The target is a META domain-containing protein from Dyadobacter.

Target sequence: MLTLALANLSCRQEASLQRDLELTGSWKLESIVEDNVQMPATNNQLVTSMVFKDKGELEARTASNFISGYYETGQQNTMQIAGGGTQRTETAWGERFINALPAIDHYELKPDRLILYYQNTNQLIFSRMIQ

Starting nanobody, numbered sequentially along the chain: QVQLQESGGGLVQAGGSLRLSCAASGRTDGIKIVGWFRQAPGTEREFVAAISWSSGRTYYADSVKGRFTISIDKAKNTVYLQMNSLKPEDTAVYYCAAVARTESGTKEQYWGQGTQVTVSS

Predicted structure:
Amino acid sequence: MLTLALANLSCRQEASLQRDLELTGSWKLESIVEDNVQMPATNNQLVTSMVFKDKGELEARTASNFISGYYETGQQNTMQIAGGGTQRTETAWGERFINALPAIDHYELKPDRLILYYQNTNQLIFSRMIQ
Amino acid sequence: QVQLQESGGGLVQAGGSLRLSCAASGRTDGIKIVGWFRQAPGTEREFVAAISWSSGRTYYADSVKGRFTISIDKAKNTVYLQMNSLKPEDTAVYYCAAVARTESGTKEQYWGQGTQVTVSS
């Protein structure tokens, strides 16, 4: 368990805010937006997740497959992702998720939401997983 | 739109070194990042190392940090993986992968055919 020990209340509040805005951590895919159609996850699809590690390692998981990879971020929230992993049969949902990953161009990060953008306006919308 | 060709694999004793090459051809002006993955029989393909085409920033899996070094020669459109202090568990087919923009402006990931690395004890 990582504990942030800060010298005063102001530093503790600022560190907590920065943690809320961090990309690193575990994210559960809540919905996919393709061609302006929002597709929320069903119960079986809620296992789809991504982990952004410090120093650029990436893991992704669907109900069927595990993906190992890397990511790079840049100015103005640009992002590059690549991954490889198992090749078990995917559902249409899982296939959309996996095919979107290398196409991701940039991201938007909010305290409880991560949005990854691909192919112009298409979106992967995540919530932060409790650790 | 991007073709990747790996070379430099082979048989080496534990503790030895190899240098892998990944030559990129085709539409190489859209390449964003190039990296290496590996897959041993009966295992999942796993990330090894990557390098940003423009910035030269490098990324490494924990299992290879300190032993492997990735580098780029843009004039030759080639990425290298210098593998030192090799261990039997490094035995795998090594695949080059690249993320690059297509003509439509989207990004796709491309793979090479792989090169075998075998580390004998």

All structures and binding effects described here are computed predictions, not laboratory measurements.

## Candidate 1

Q: Binder K32 in CDR1 lies against target Q80, and binder S52 in CDR2 hydrogen-bonds to target E72. What do K32->N and S52->N do?

A: The pair is expected to help, and this becomes the template, the design that later mutations build on. N32 hydrogen-bonds to Q80, while N52 keeps the bond to E72. Neither mutation can be credited alone.

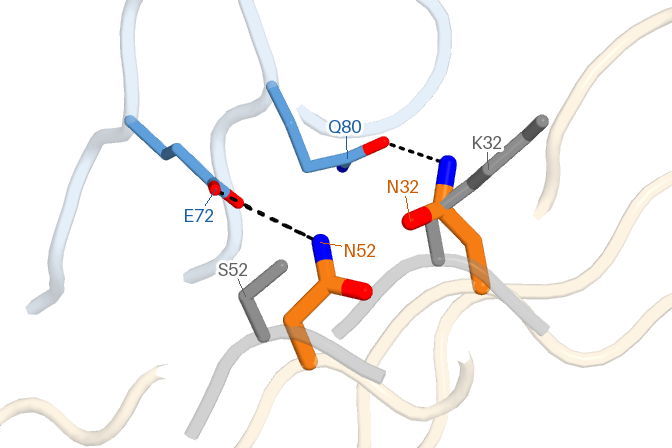
K32->N and S52->N with target Q80 and E72, showing old side chains in gray, new ones in orange and target residues in blue. The close-ups each come from a single predicted structure, whose polar contacts are dashed; the text counts only contacts that most of the models share.

## Candidate 2

Q: Binder V34 in CDR1 has no steady contact with the target. Does V34->M matter?

A: It ranks higher and joins the template. M34 makes no steady contact either, and the bond from N32 to target Q80 disappears, so the contacts do not explain the gain.

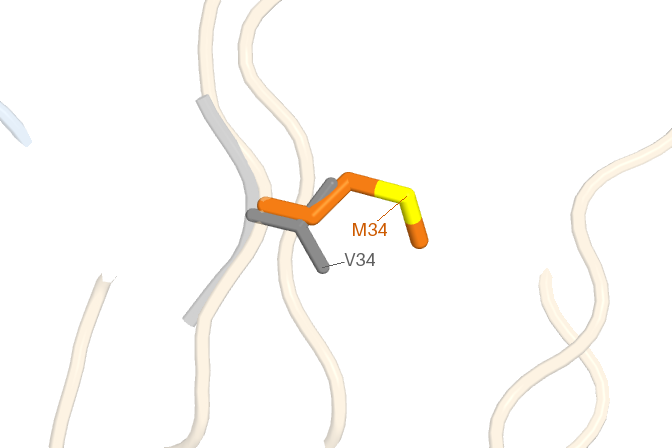
V34->M, with no target residue close enough to draw.

## Candidate 3

Q: In CDR3, binder K107 hydrogen-bonds to target Q80 and the I104 backbone, and touches A103 and D105. Binder Q109 touches target A82 and P102 and bonds to the G83 backbone. What follows from K107->A with Q109->T?

A: The pair is predicted to be severely damaging, and no reliable complex emerges. Both shorter side chains probably fall short of their partners, though their effects cannot be separated.

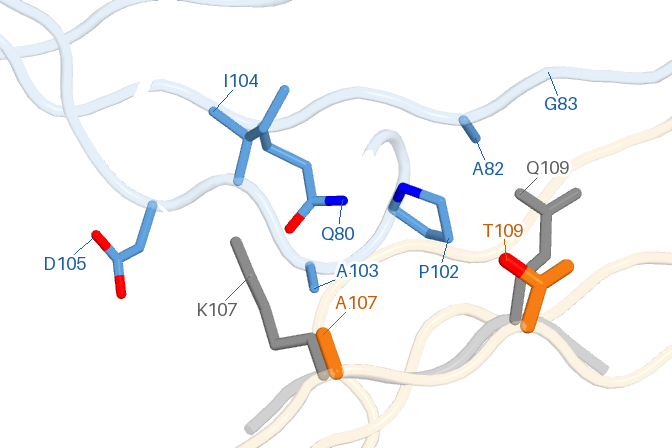
K107->A and Q109->T laid onto the template's pose, with target Q80, G83, I104 and D105.

## Candidate 4

Q: Binder V99 in CDR3 rests on target Q80 and P102. How does V99->D fare?

A: It ranks far lower, with no trustworthy binding position. Valine likely fits this spot closely, whereas aspartate would bury a charge beside a nonpolar proline ring.

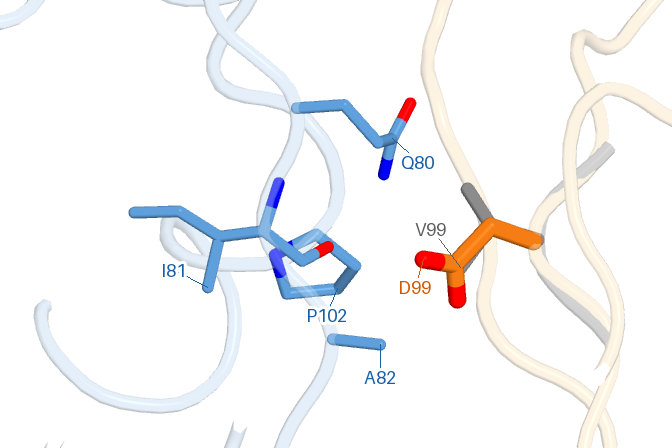
V99->D laid onto the template's pose, with target Q80, A82 and P102.

## Candidate 5

Q: Binder T106 in CDR3 only grazes target A103 and Q119. What comes of T106->H?

A: It is predicted to be tolerated, ranking about level, so the template stands. H106 settles against Q119, but this contact seems to add little.

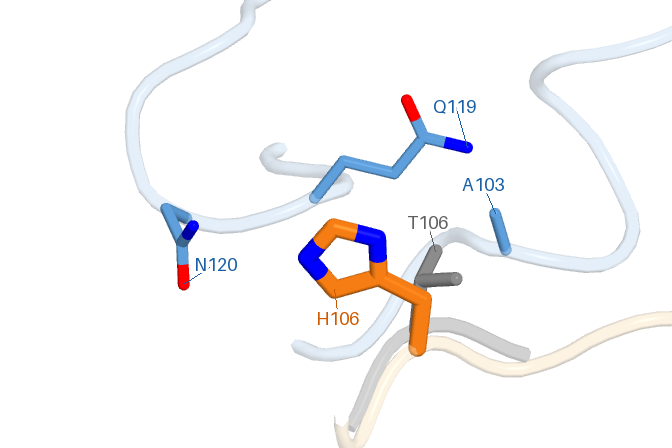
T106->H with target A103, Q119 and N120.

## Candidate 6

Q: Back at binder V99, against target Q80 and P102, what does V99->F do?

A: It is expected to hurt badly, and the binder cannot be placed with confidence. Phenylalanine is nonpolar like valine, so size and shape probably matter here too.

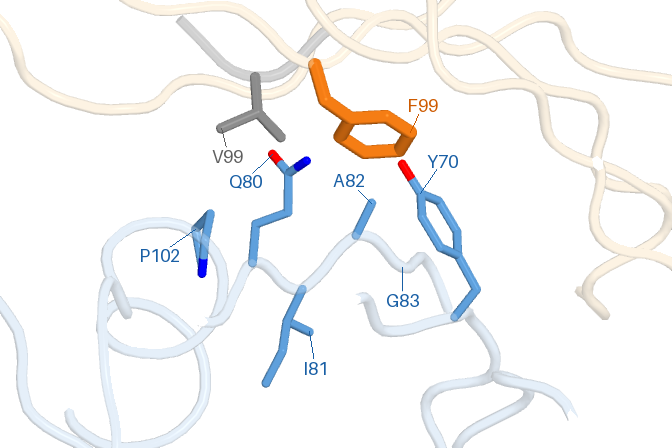
V99->F with target Q80, A82 and P102.

## Candidate 7

Q: Binder N52 touches and hydrogen-bonds to target E72. What is the effect of N52->K?

A: The candidate ranks far lower, although K52 forms a salt bridge with E72. Binder I33 loses contact with target Q80, while N32 regains its bond there. A compact, neutral partner may suit E72 better than a long, charged one.

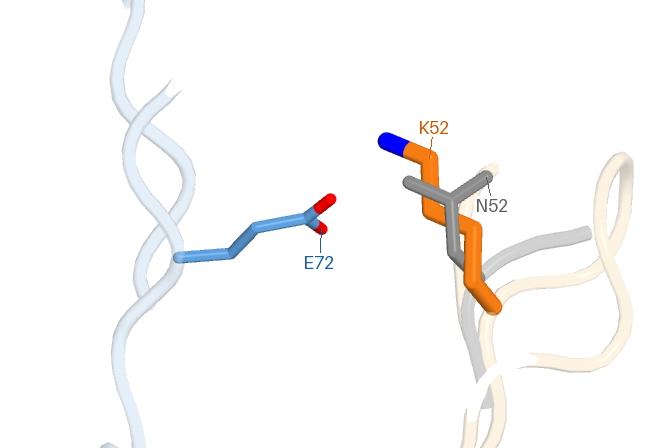
N52->K with target E72.

## Candidate 8

Q: Binder I33 in CDR1 sits against target Y70 and Q80. What does I33->M change?

A: It is predicted to be advantageous and enters the template. M33 keeps both contacts and also reaches target A82, and binder N32 bonds to Q80 again. The longer, flexible side chain probably covers this patch more fully.

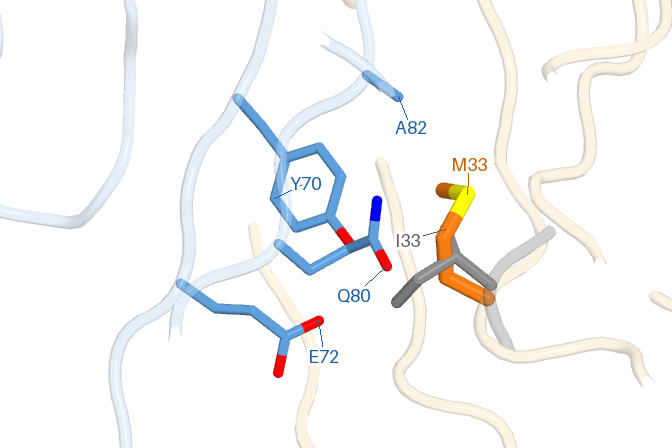
I33->M with target Y70, Q80 and A82.

## Candidate 9

Q: In CDR2, binder A50 and Y59 both touch target Y70, and Y59 also contacts and hydrogen-bonds to target E72. How do A50->W and Y59->N fare together?

A: They are expected to hurt greatly. W50 reaches target A82, but binder M33 loses it, which suggests crowding. N59 gives up E72 for the target K55 backbone, and binder R57 forms a salt bridge with E72. Either mutation could be responsible.

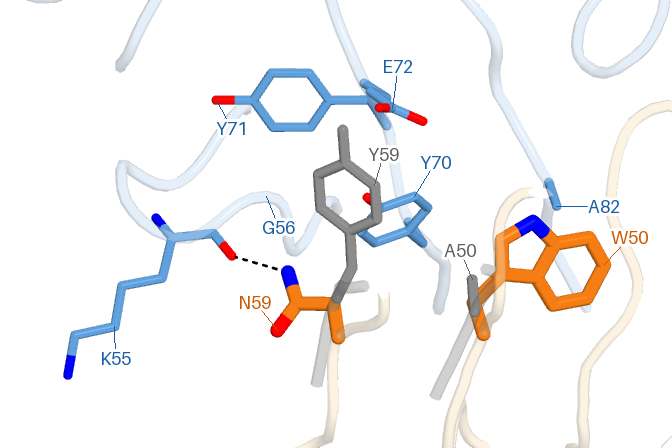
A50->W and Y59->N with target K55, Y70, E72 and A82.

## Candidate 10

Q: Binder N52 and Y59 each hydrogen-bond to target E72. What happens with N52->R and Y59->M?

A: This candidate ranks far below the template. Binder R52 and R57 both form salt bridges with E72, while M59 lies against target K55, G56 and Y70. Charge pairing apparently cannot replace the original hydrogen bonds.

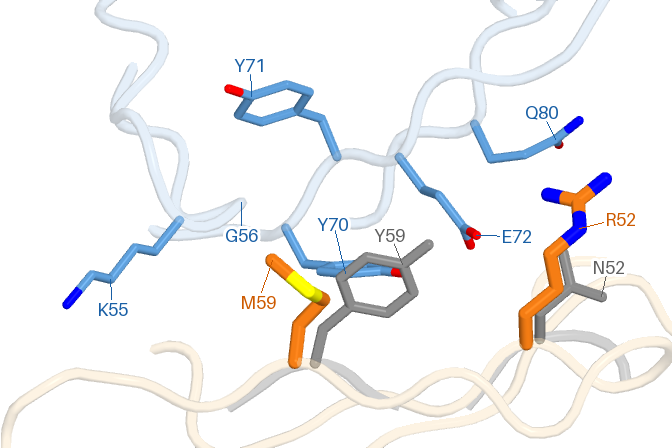
N52->R and Y59->M with target K55, G56, Y70 and E72.

## Candidate 11

Q: Binder Y59 contacts target Y70 and E72, and binder K107 bonds to target Q80 and I104. What about Y59->R with K107->W?

A: The prediction is heavy damage. R59 only brushes the target, and W107 touches Q80, A103 and D105 without lysine's hydrogen bonds. Losses at both sites may contribute.

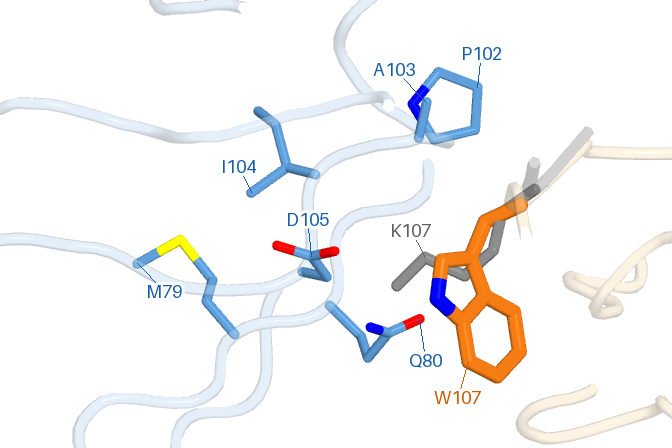
K107->W with target Q80, A103, I104 and D105.

## Candidate 12

Q: Binder A50 rests on target Y70. Where does A50->T lead?

A: It ranks much lower. T50 still touches Y70, but binder Y59 loses its bond to target E72, and binder D62 its backbone bond to target E57. Even a little extra bulk here seems to displace other contacts.

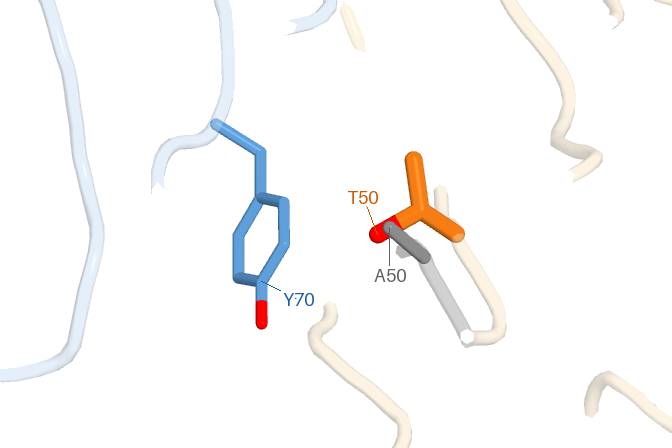
A50->T with target Y70.

## Candidate 13

Q: With binder N52 and Y59 both bonded to target E72, what do N52->D and Y59->D do?

A: They are predicted to be very damaging, and the binder docks differently. D59 now bonds to target S16 and the Q18 backbone and touches L17, which D52 just grazes. Repulsion between the aspartates and E72 is a likely cause.

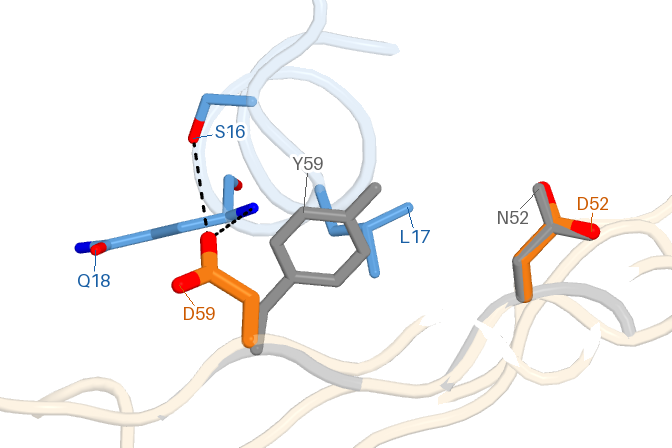
N52->D and Y59->D with target S16, L17 and Q18, the template laid onto the candidate's pose.

## Candidate 14

Q: Binder M33 touches target Y70, Q80 and A82, and binder V99 touches target Q80 and P102. What results from M33->I with V99->L?

A: The pair is expected to hurt considerably. I33 no longer reaches A82, and both L99 and binder K107 lose Q80. Undoing the earlier methionine gain probably accounts for part of the drop, and leucine's different shape may add to it.

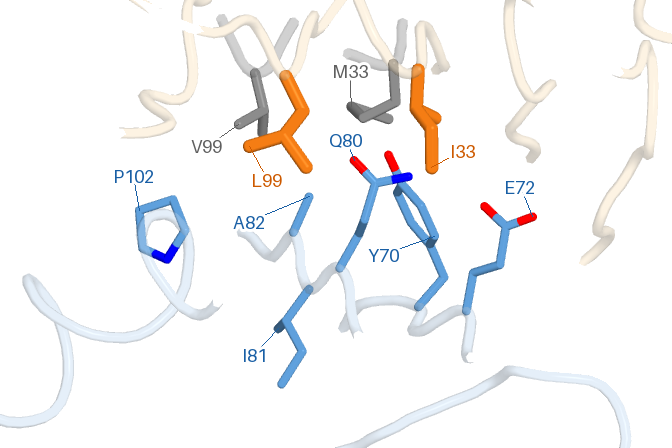
M33->I and V99->L with target Y70, Q80, A82 and P102.

## Candidate 15

Q: Binder K107 bonds to target Q80 and I104 and lies along A103 and D105. How does K107->Y compare?

A: It ranks far lower. Y107 retains only the D105 contact, and binder M33 and V99 lose target Q80 and P102, respectively. A rigid ring probably cannot reach in as lysine does.

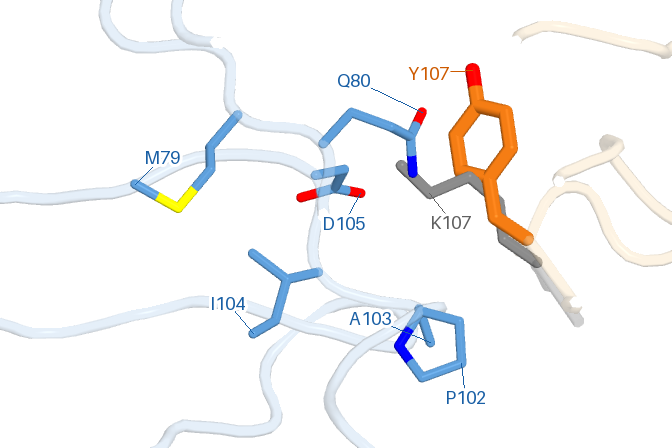
K107->Y with target Q80, A103, I104 and D105.

## Candidate 16

Q: Binder Y59 touches target Y70 and hydrogen-bonds to E72. What does Y59->A do alone?

A: It is expected to hurt, though less severely than the paired mutations involving this position. A59 still touches Y70 but loses E72, which forms a salt bridge with binder R57. Tyrosine's value likely lies in serving both target residues at once.

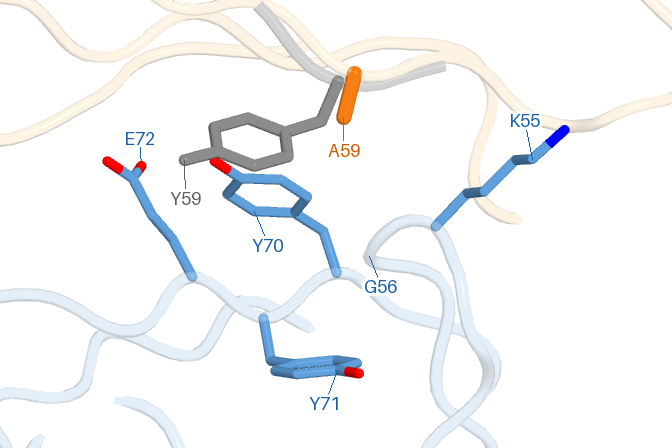
Y59->A with target K55, Y70 and E72.

## Candidate 17

Q: At binder K107, with its bonds to target Q80 and I104, what follows from K107->H?

A: Predicted binding suffers greatly. H107 makes only glancing contact with target Q80, P102 and A103. Like the other replacements, it probably cannot reproduce lysine's long reach and charged, hydrogen-bonding tip.

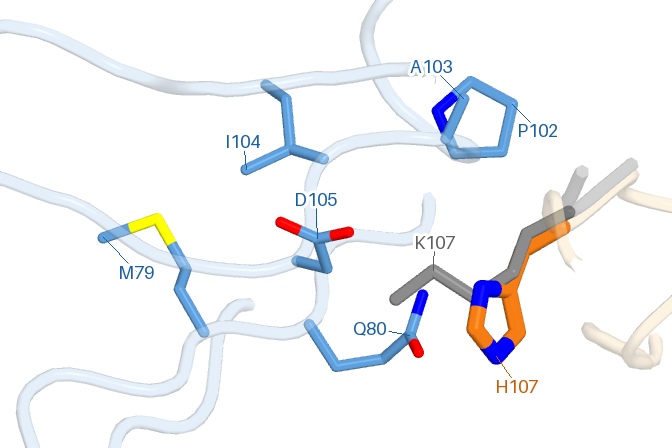
K107->H with target Q80, P102, A103 and I104.

## The resulting design

The best design is candidate 8, carrying K32->N, I33->M, V34->M and S52->N. It ranks far higher than the start, and its interface is predicted with confidence.

Final sequence: QVQLQESGGGLVQAGGSLRLSCAASGRTDGINMMGWFRQAPGTEREFVAAINWSSGRTYYADSVKGRFTISIDKAKNTVYLQMNSLKPEDTAVYYCAAVARTESGTKEQYWGQGTQVTVSS

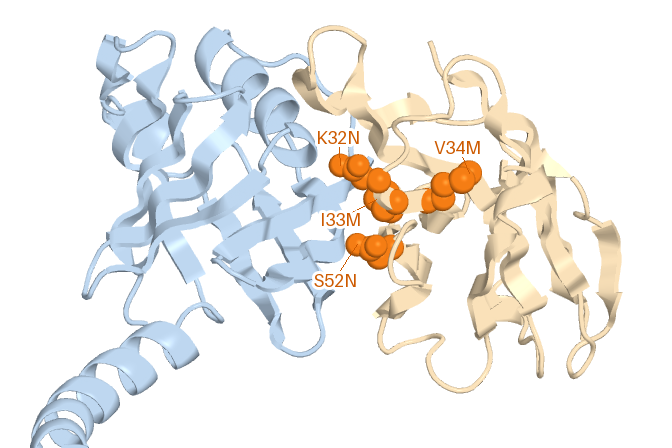
The final complex, with the target in pale blue, the binder in pale orange and side chains that differ from the start as orange spheres.

## What this target wants

Around target Q80, A82 and P102, the predictions favor flexible methionine at binder position 33 and compact valine at 99. They favor lysine at 107, bonding to target Q80 and the I104 backbone. Binder N32 and Q109 add hydrogen bonds, though neither was changed alone.

At target Y70 and E72, they favor tiny alanine at binder position 50, neutral asparagine at 52 and tyrosine at 59. Binder framework residues F37, F47 and W111, never varied, cover the glycine-rich strands around target G69, G83 and G84. Methionine at binder position 34 is favored without any steady contact, and 106 accepts threonine or histidine.

The predictions weigh against extra bulk at binder positions 50 and 99, aspartate at 99, rings at 107 and paired acids facing target E72. They also argue against trading the hydrogen bonds to E72 for salt bridges, since every candidate that formed one there ranks lower.